# Mutating a nanobody against Tritrichomonas foetus profilin

A methionine at the very start of the chain marks this site on profilin, an actin-binding protein, here from Tritrichomonas foetus. The site also takes in the first helix and the C-terminal helix and tail. All structures and binding effects described here are computed, and none is measured.

Target sequence: MSWVAYLAPIEQVSAGSAIISQQGAHCGHKGDWKANQAEEVNYANIFKNPSSYAGQSLTFGGKKFMVNRALDDMVMAQAGKEGVILQKSKTVIVCAHYVEGQVAGNVSARVDLVVRQLVDNGC

Starting nanobody: QVQLVESGGGSVQAGGSLRLSCVASGDTYGIAQIGWFRQAPGKEREGVAALHVLLGIPYYADSVKGRFTVSLDNAKNTVYLQMNSLKPEDTALYYCAAPRKKPRDWSRPEAYDYWGQGTQVTVSA

Modelled complex:
Amino acid sequence: MSWVAYLAPIEQVSAGSAIISQQGAHCGHKGDWKANQAEEVNYANIFKNPSSYAGQSLTFGGKKFMVNRALDDMVMAQAGKEGVILQKSKTVIVCAHYVEGQVAGNVSARVDLVVRQLVDNGC
Amino acid sequence: QVQLVESGGGSVQAGGSLRLSCVASGDTYGIAQIGWFRQAPGKEREGVAALHVLLGIPYYADSVKGRFTVSLDNAKNTVYLQMNSLKPEDTALYYCAAPRKKPRDWSRPEAYDYWGQGTQVTVSA
Repeated sequence: MSWVAYLAPIEQVSAGSAIISQQGAHCGHKGDWKANQAEEVNYANIFKNPSSYAGQSLTFGGKKFMVNRALDDMVMAQAGKEGVILQKSKTVIVCAHYVEGQVAGNVSARVDLVVRQLVDNGC
Repeated sequence: QVQLVESGGGSVQAGGSLRLSCVASGDTYGIAQIGWFRQAPGKEREGVAALHVLLGIPYYADSVKGRFTVSLDNAKNTVYLQMNSLKPEDTALYYCAAPRKKPRDWSRPEAYDYWGQGTQVTVSA
């Protein structure tokens, strides 16, 4: 019974996934999750003012992704056919990385499903 | 489906200690809380303790605070109930339970979906 178990639905449609705290501490991951500690701290910081990241970038594994959607609880960023999706719950942020051949909408839907379940469980 | 199995019950004299185990197996996806309940003969099942296994937040009934402690061994998928300073009033069949969704009131048995078969604790004067 752990954070990593919650990533199972995302793993099916993504290349990598993680859960981090609202302070950027790593809670767990599955797949090829290339974000370093500084990158994960930045993901948490984005949600302090997500609108300021519209048209800006974030990095994943040292690679630059352009933010193309920034909502109060959700950020999407893209580099070609590759993307990163971040969505926060009350206490954590659910993160996913997808690559060519994976569909951003499917990944986003699975991230949202996991976030809703975490919220229902007090997270 | 989730399966829960309690163990560690037994007989002990008042003032003694026991540690109960609740082993969770099967599809534990989405389980965020384990509750401990007890039922003495002729009484209603009552909440004893619970643990939010992701956040590490414990809950205790007033009657057991300071005497009982819940903990998690995540590697074994096991929640423990350490029971110290046992009293004859603690005599009961002890159950662990898990809800599909974290309940608003941790102590309500009707909010829990998966139940073990129970382990007997008997405390003699």

Numbering runs sequentially along each chain and follows no antibody scheme. Mutations are always in the nanobody, and the residues they contact are profilin's. Each variant is compared with its parent, the best design up to that point.

1. In the nanobody's CDR1, Tyr29 lies against profilin's Ala5, Tyr6, Pro9 and Gln117, hydrogen bonding to the last, while Ala32 meets Asn121 and Ile34 meets Met1. Does Tyr29Ile/Ala32Leu/Ile34Phe make a weaker binder? Yes, it is predicted to be weaker, and the parent stays. No reliable pose emerges. Losing the ring at 29 or crowding the other two positions could be responsible.

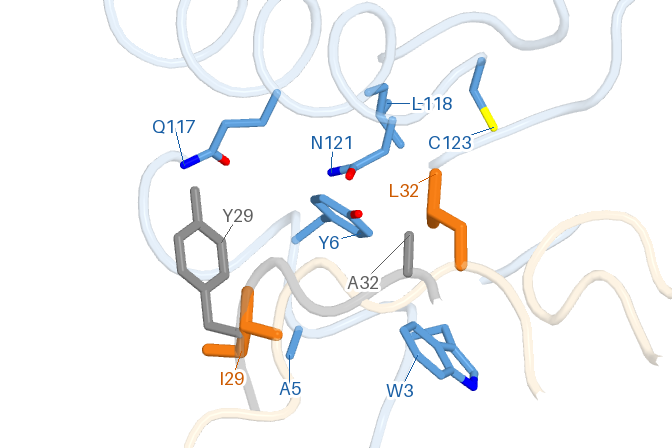
Tyr29Ile and Ala32Leu near profilin's Tyr6, Gln117 and Asn121, with old side chains gray, new ones orange and target residues blue. Here and below, any dashes link polar atoms that lie close in one sampled model; the text goes by what most predictions agree on, which may be fewer bonds.

2. Thr28 in CDR1 rests on profilin's Met1, and Arg100 in CDR3 only grazes Asn121. Is complex formation favoured or disfavoured by Thr28Tyr/Arg100Asn? Neither; the prediction is about the same, so the parent stays. Both new residues repeat the old contacts, and the nanobody's Leu54 adds one with Cys123. These two side chains seem to matter little.

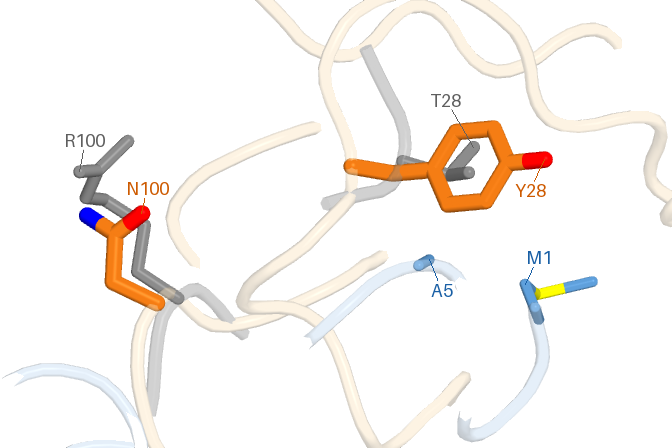
Thr28Tyr and Arg100Asn, with profilin's Met1 and Ala5.

3. The backbone of Gly30 in CDR1 hydrogen bonds to profilin's Tyr6 and Asn121, and Leu54 in CDR2 sits against Ser2, Trp3 and Tyr6. Does Gly30Arg/Leu54Phe damage binding? It does; predicted binding suffers, and the variant is dropped. Its placement is uncertain. A charge at 30 or a rigid ring at 54 may fit poorly, but the effects cannot be separated.

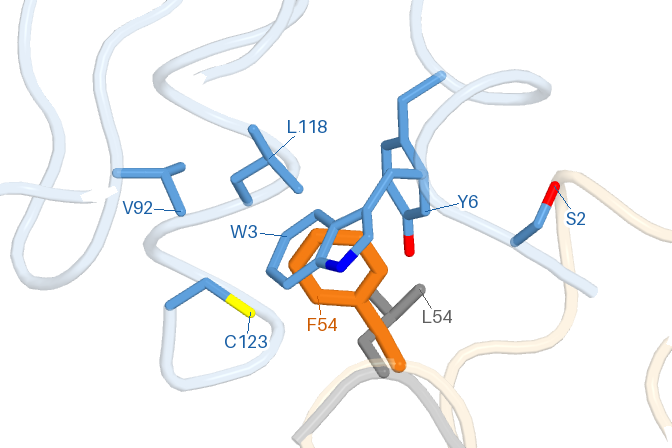
Leu54Phe near profilin's Ser2, Trp3 and Tyr6, with the variant laid onto the parent's pose.

4. In CDR3, Arg100 brushes profilin's Asn121 and Lys101 lies against Asp120. Arg100Lys/Lys101Arg: keep or toss? Keep; predicted binding improves, and this becomes the parent. Both positions retain their contacts, and Leu54 reaches Cys123. Arginine may suit the acidic Asp120, but the contacts do not really explain the gain, particularly as variant 2 also reaches Cys123.

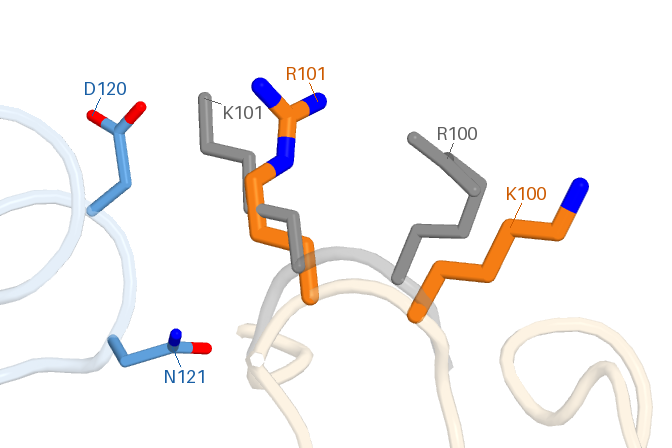
Arg100Lys and Lys101Arg beside profilin's Asp120 and Asn121.

5. Tyr29 spans profilin's first helix and Gln117, Ala32 meets Asn121, and Leu54 touches Ser2, Trp3, Tyr6 and Cys123. Where does Tyr29Leu/Ala32Val/Leu54Ile land relative to the parent? Far below it in predicted binding, so it is discarded. There is no trustworthy pose to inspect. As in variant 1, position 29 loses its ring while 32 grows, and isoleucine's earlier branch point may also fit badly at 54.

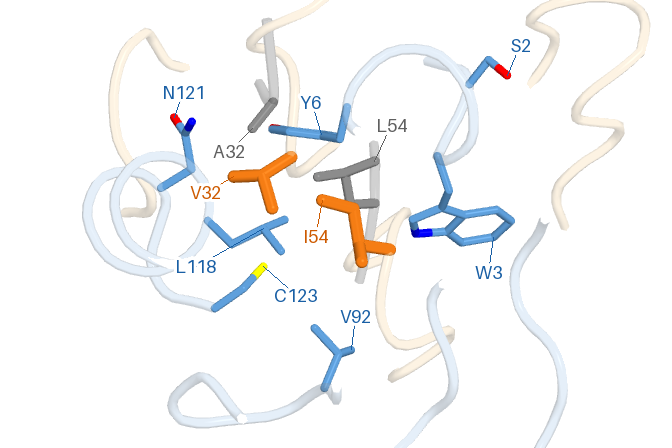
Leu54Ile and Ala32Val near profilin's Trp3, Tyr6, Asn121 and Cys123.

6. Tyr29 and Gly30 both engage profilin's Tyr6, as does Leu54 from CDR2. Does Tyr29Lys/Gly30Ser/Leu54Ile bring about stronger binding? No, predicted binding weakens greatly, and the parent stays. The complex cannot be modelled with confidence. Lysine is probably a poor substitute for a ring on a largely nonpolar patch, though either accompanying mutation could contribute.

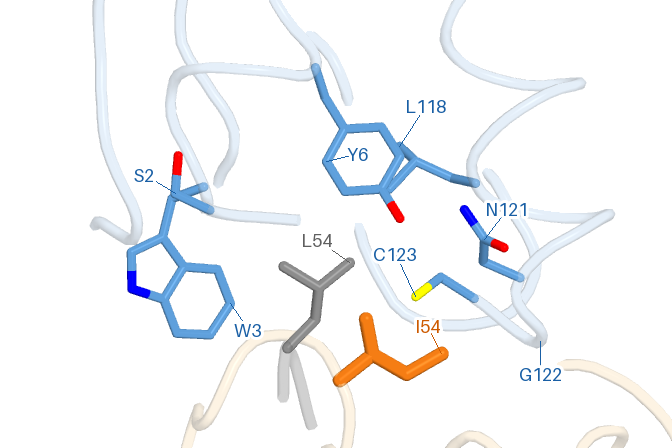
Leu54Ile among profilin's Ser2, Trp3, Tyr6 and Cys123.

7. Tyr29 contacts profilin's Ala5, Tyr6, Pro9 and Gln117, whereas Gly56 in CDR2 and Asp113 in CDR3 have no lasting target contact. Does Tyr29Trp/Gly56Asp/Asp113Ala make a weaker binder? No, it is predicted to be far stronger, and all three mutations carry forward. Trp29 hydrogen bonds to the backbone of Tyr6 and covers Tyr6, Pro9, Leu113, Val114 and Gln117 of the target. The nanobody also gains backbone hydrogen bonds from Gly30 and Lys100 to Gln117, and from Lys102 to Asp120. The larger ring bridging both helices is the likeliest cause, since the other two positions stay off the target, but it is not tested alone.

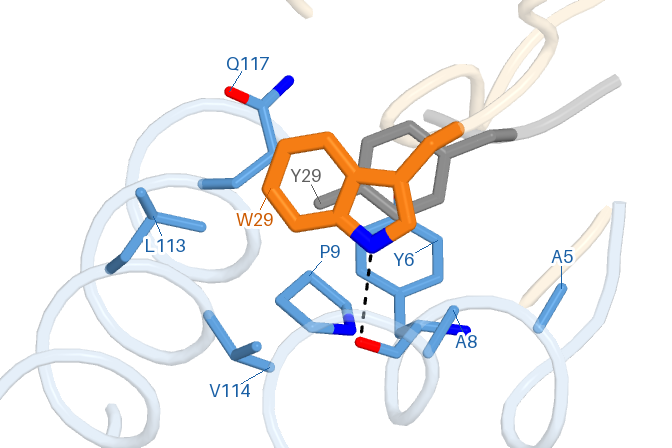
Tyr29Trp among profilin's Tyr6, Pro9, Leu113, Val114 and Gln117.

8. Gly30 now makes backbone hydrogen bonds to profilin's Tyr6, Gln117 and Asn121, while Ala32 meets Asn121 and Arg101 meets Asp120. Is complex formation favoured or disfavoured by Gly30Lys/Ala32Asp/Arg101Pro? Strongly disfavoured in the prediction, so the parent stays. No dependable pose results. Two new charges in CDR1 may be costly to bury, and proline could distort CDR3.

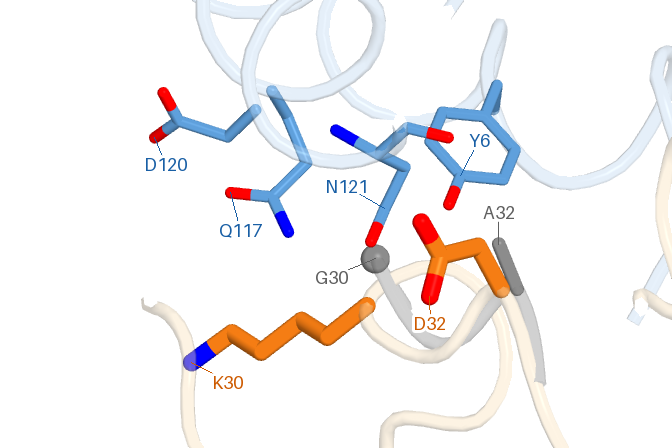
Gly30Lys and Ala32Asp near profilin's Tyr6, Gln117, Asp120 and Asn121, with the variant laid onto the parent's pose.

9. Trp29 bridges profilin's two helices, the backbone of Ile31 in CDR1 bonds to Tyr6, and Arg101 rests on Asp120. Does Trp29Ser/Ile31Leu/Arg101Lys damage binding? It does; predicted binding suffers badly, and the variant is dropped. Ser29 reaches only Ala5, Leu31 lies against Met1, and Lys101 merely skims Asp120 and Asn121. The three backbone bonds gained in variant 7 vanish. Serine probably cannot fill the space the tryptophan leaves.

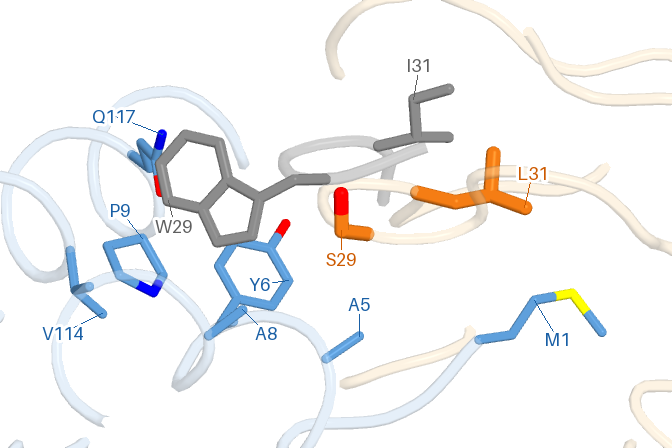
Trp29Ser and Ile31Leu near profilin's Met1, Ala5, Tyr6 and Pro9.

10. Gly30 bonds to profilin's Tyr6, Gln117 and Asn121, and His52 in CDR2 hydrogen bonds to the backbone of Asn121. Gly30Val/His52Tyr: keep or toss? Toss; predicted binding worsens sharply. The pose is too uncertain to read. Valine's branching might strain CDR1, or the longer tyrosine might be unable to reproduce histidine's bond.

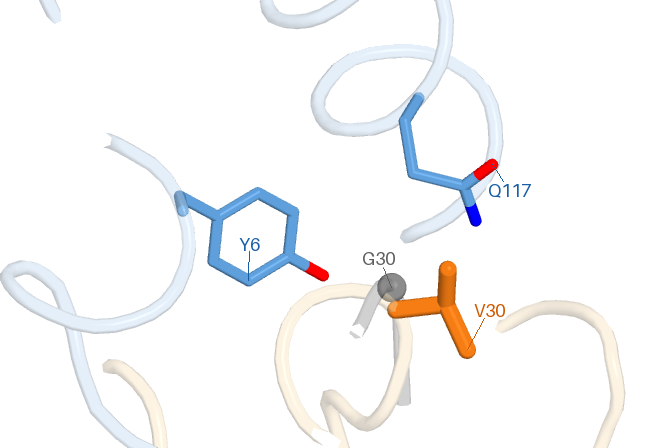
Gly30Val beside profilin's Tyr6 and Gln117.

11. Arg101 lies against profilin's Asp120. Where does Arg101Leu land relative to the parent? On par in predicted binding, and arginine stays. Leucine still touches Asp120, although the backbone bonds from Lys100 to Gln117 and from Lys102 to Asp120 are lost. A positive charge at 101 therefore appears dispensable in this parent.

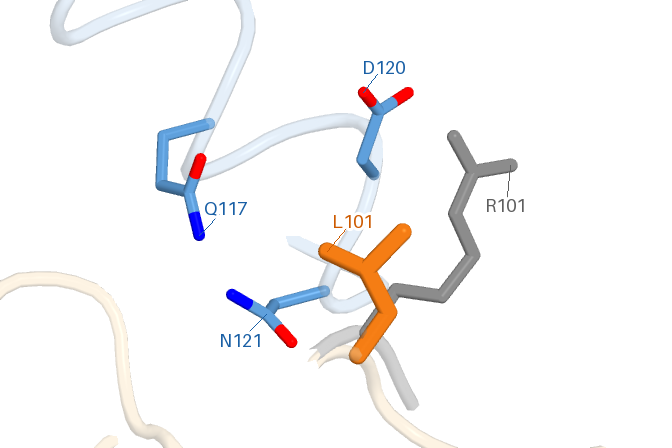
Arg101Leu near profilin's Gln117, Asp120 and Asn121.

12. Leu54 nestles against profilin's Ser2, Trp3, Tyr6 and Cys123. Does Leu54Tyr bring about stronger binding? No, predicted binding is far weaker, and leucine stays. Tyr54 adds a contact with Met1 and a hydrogen bond to the backbone of Ser2, and the nanobody's Trp29 and Asn74 gain bonds too. However, position 54 loses Cys123, and Gly30 loses its bond to Tyr6. The ring probably shifts the fit in a way that extra hydrogen bonds cannot repay.

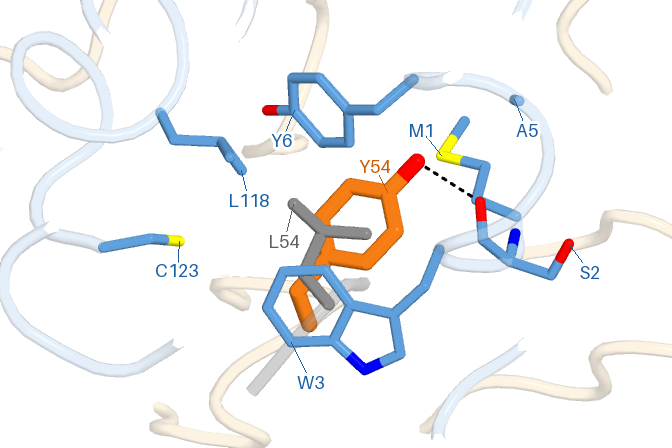
Leu54Tyr near profilin's Met1, Ser2, Trp3, Tyr6 and Cys123.

13. Trp29 and Gly30 engage both profilin helices, and Lys102 in CDR3 bonds through its backbone to Asp120 and Asn121. Does Trp29Asp/Gly30Leu/Lys102Arg make a weaker binder? Yes, it is predicted to be far weaker, so the parent stays. Asp29 touches only Ala5, Leu30 contacts just Ala5 and Tyr6, and Arg102 keeps Asn121 but loses Asp120. Putting a small acid in place of the ring is a likely cause, as it leaves the nonpolar patch uncovered.

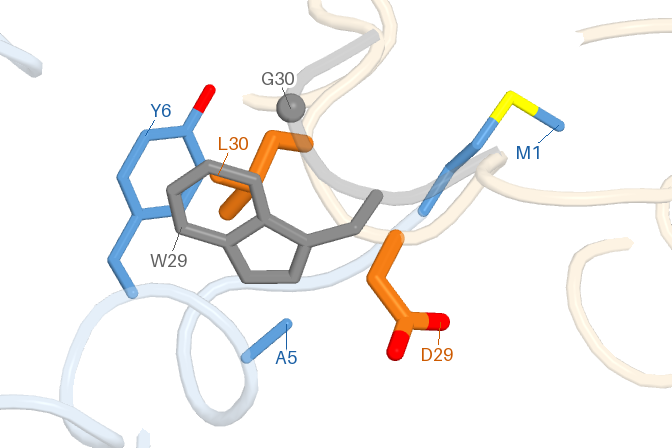
Trp29Asp and Gly30Leu near profilin's Met1, Ala5 and Tyr6, with the parent laid onto the new pose.

14. Gly30, with no side chain, meets profilin's Tyr6, Gln117 and Asn121 through backbone hydrogen bonds. Is complex formation favoured or disfavoured by Gly30Trp? Favoured in the prediction, and this becomes the parent. Trp30 keeps only the bond to Tyr6 but lays its ring against Gln117. Its neighbour Trp29 gains Ala8 and loses its own bond to Tyr6. The added surface seems to outweigh the lost bonds. Earlier losses involving position 30 all include other mutations, so they never show that glycine is required.

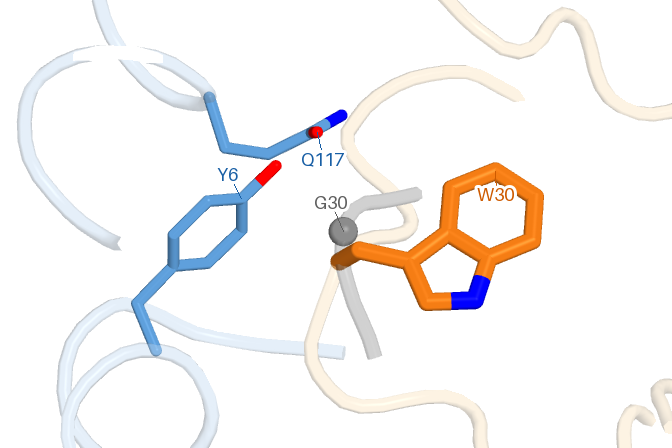
Gly30Trp beside profilin's Tyr6 and Gln117.

15. Trp29 covers profilin's Tyr6, Ala8, Pro9, Leu113 and Gln117, Trp30 engages Tyr6 and Gln117, and Arg101 now forms a salt bridge with Asp120. Does Trp29Tyr/Trp30Leu/Arg101Lys damage binding? It does; predicted binding falls a long way, and the parent stays. Tyr29 reaches only Ala5 and Pro9, Leu30 makes only glancing contacts, and Lys101 touches Asp120 without the salt bridge. The smaller CDR1 side chains probably lose their hold on the C-terminal helix.

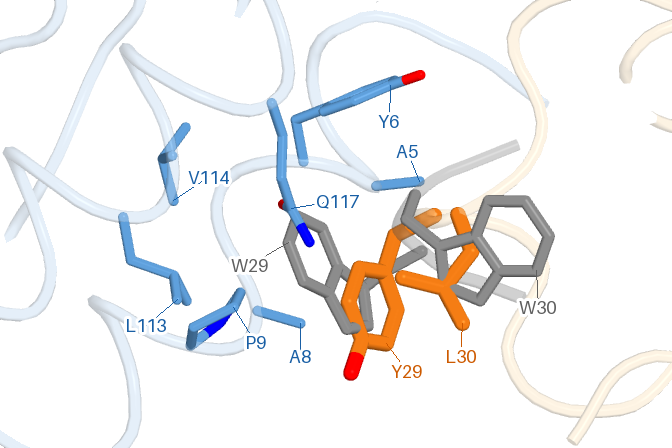
Trp29Tyr and Trp30Leu near profilin's Ala5, Tyr6, Pro9 and Gln117.

The best design overall is variant 14, Tyr29Trp/Gly30Trp/Gly56Asp/Arg100Lys/Lys101Arg/Asp113Ala. It is predicted to bind far better than the starting nanobody, with a confidently modelled interface.

Final nanobody: QVQLVESGGGSVQAGGSLRLSCVASGDTWWIAQIGWFRQAPGKEREGVAALHVLLDIPYYADSVKGRFTVSLDNAKNTVYLQMNSLKPEDTALYYCAAPKRKPRDWSRPEAYAYWGQGTQVTVSA

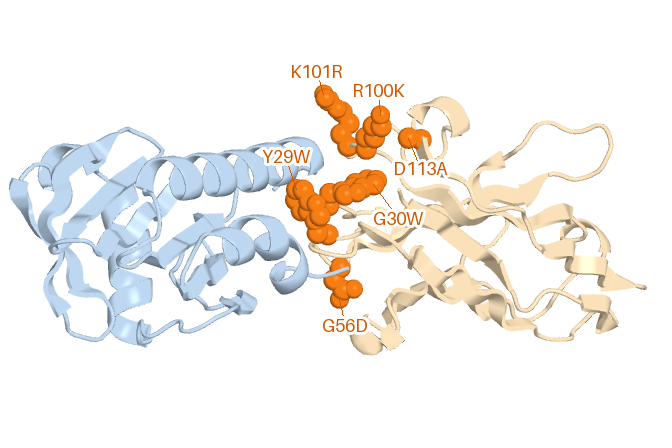
The whole final complex, with profilin pale blue, the nanobody pale orange and the side chains that differ from the start as orange spheres.

Against this profilin, the predictions favour large aromatic side chains in CDR1: tryptophan at 29, bridging the target's Tyr6 and Pro9 to its Leu113 and Gln117, and tryptophan at 30, against Gln117. They favour leucine at 54, between the target's N-terminal residues and Cys123. The best design also surrounds the target's Met1 with nonpolar side chains, including Ile31, Ile34 and Val53, and holds Asn121 with Ala32, His52 and Lys102, though none of these is tested alone. CDR3 bonds largely through its backbone and seems more forgiving at 100 and 101, with Arg101 supplying a salt bridge to the target's Asp120.

The clearest thing to avoid is tyrosine at 54. Smaller or charged residues at 29, anything larger than alanine at 32, and tyrosine at 52 are also suspect, though each is seen only alongside other mutations.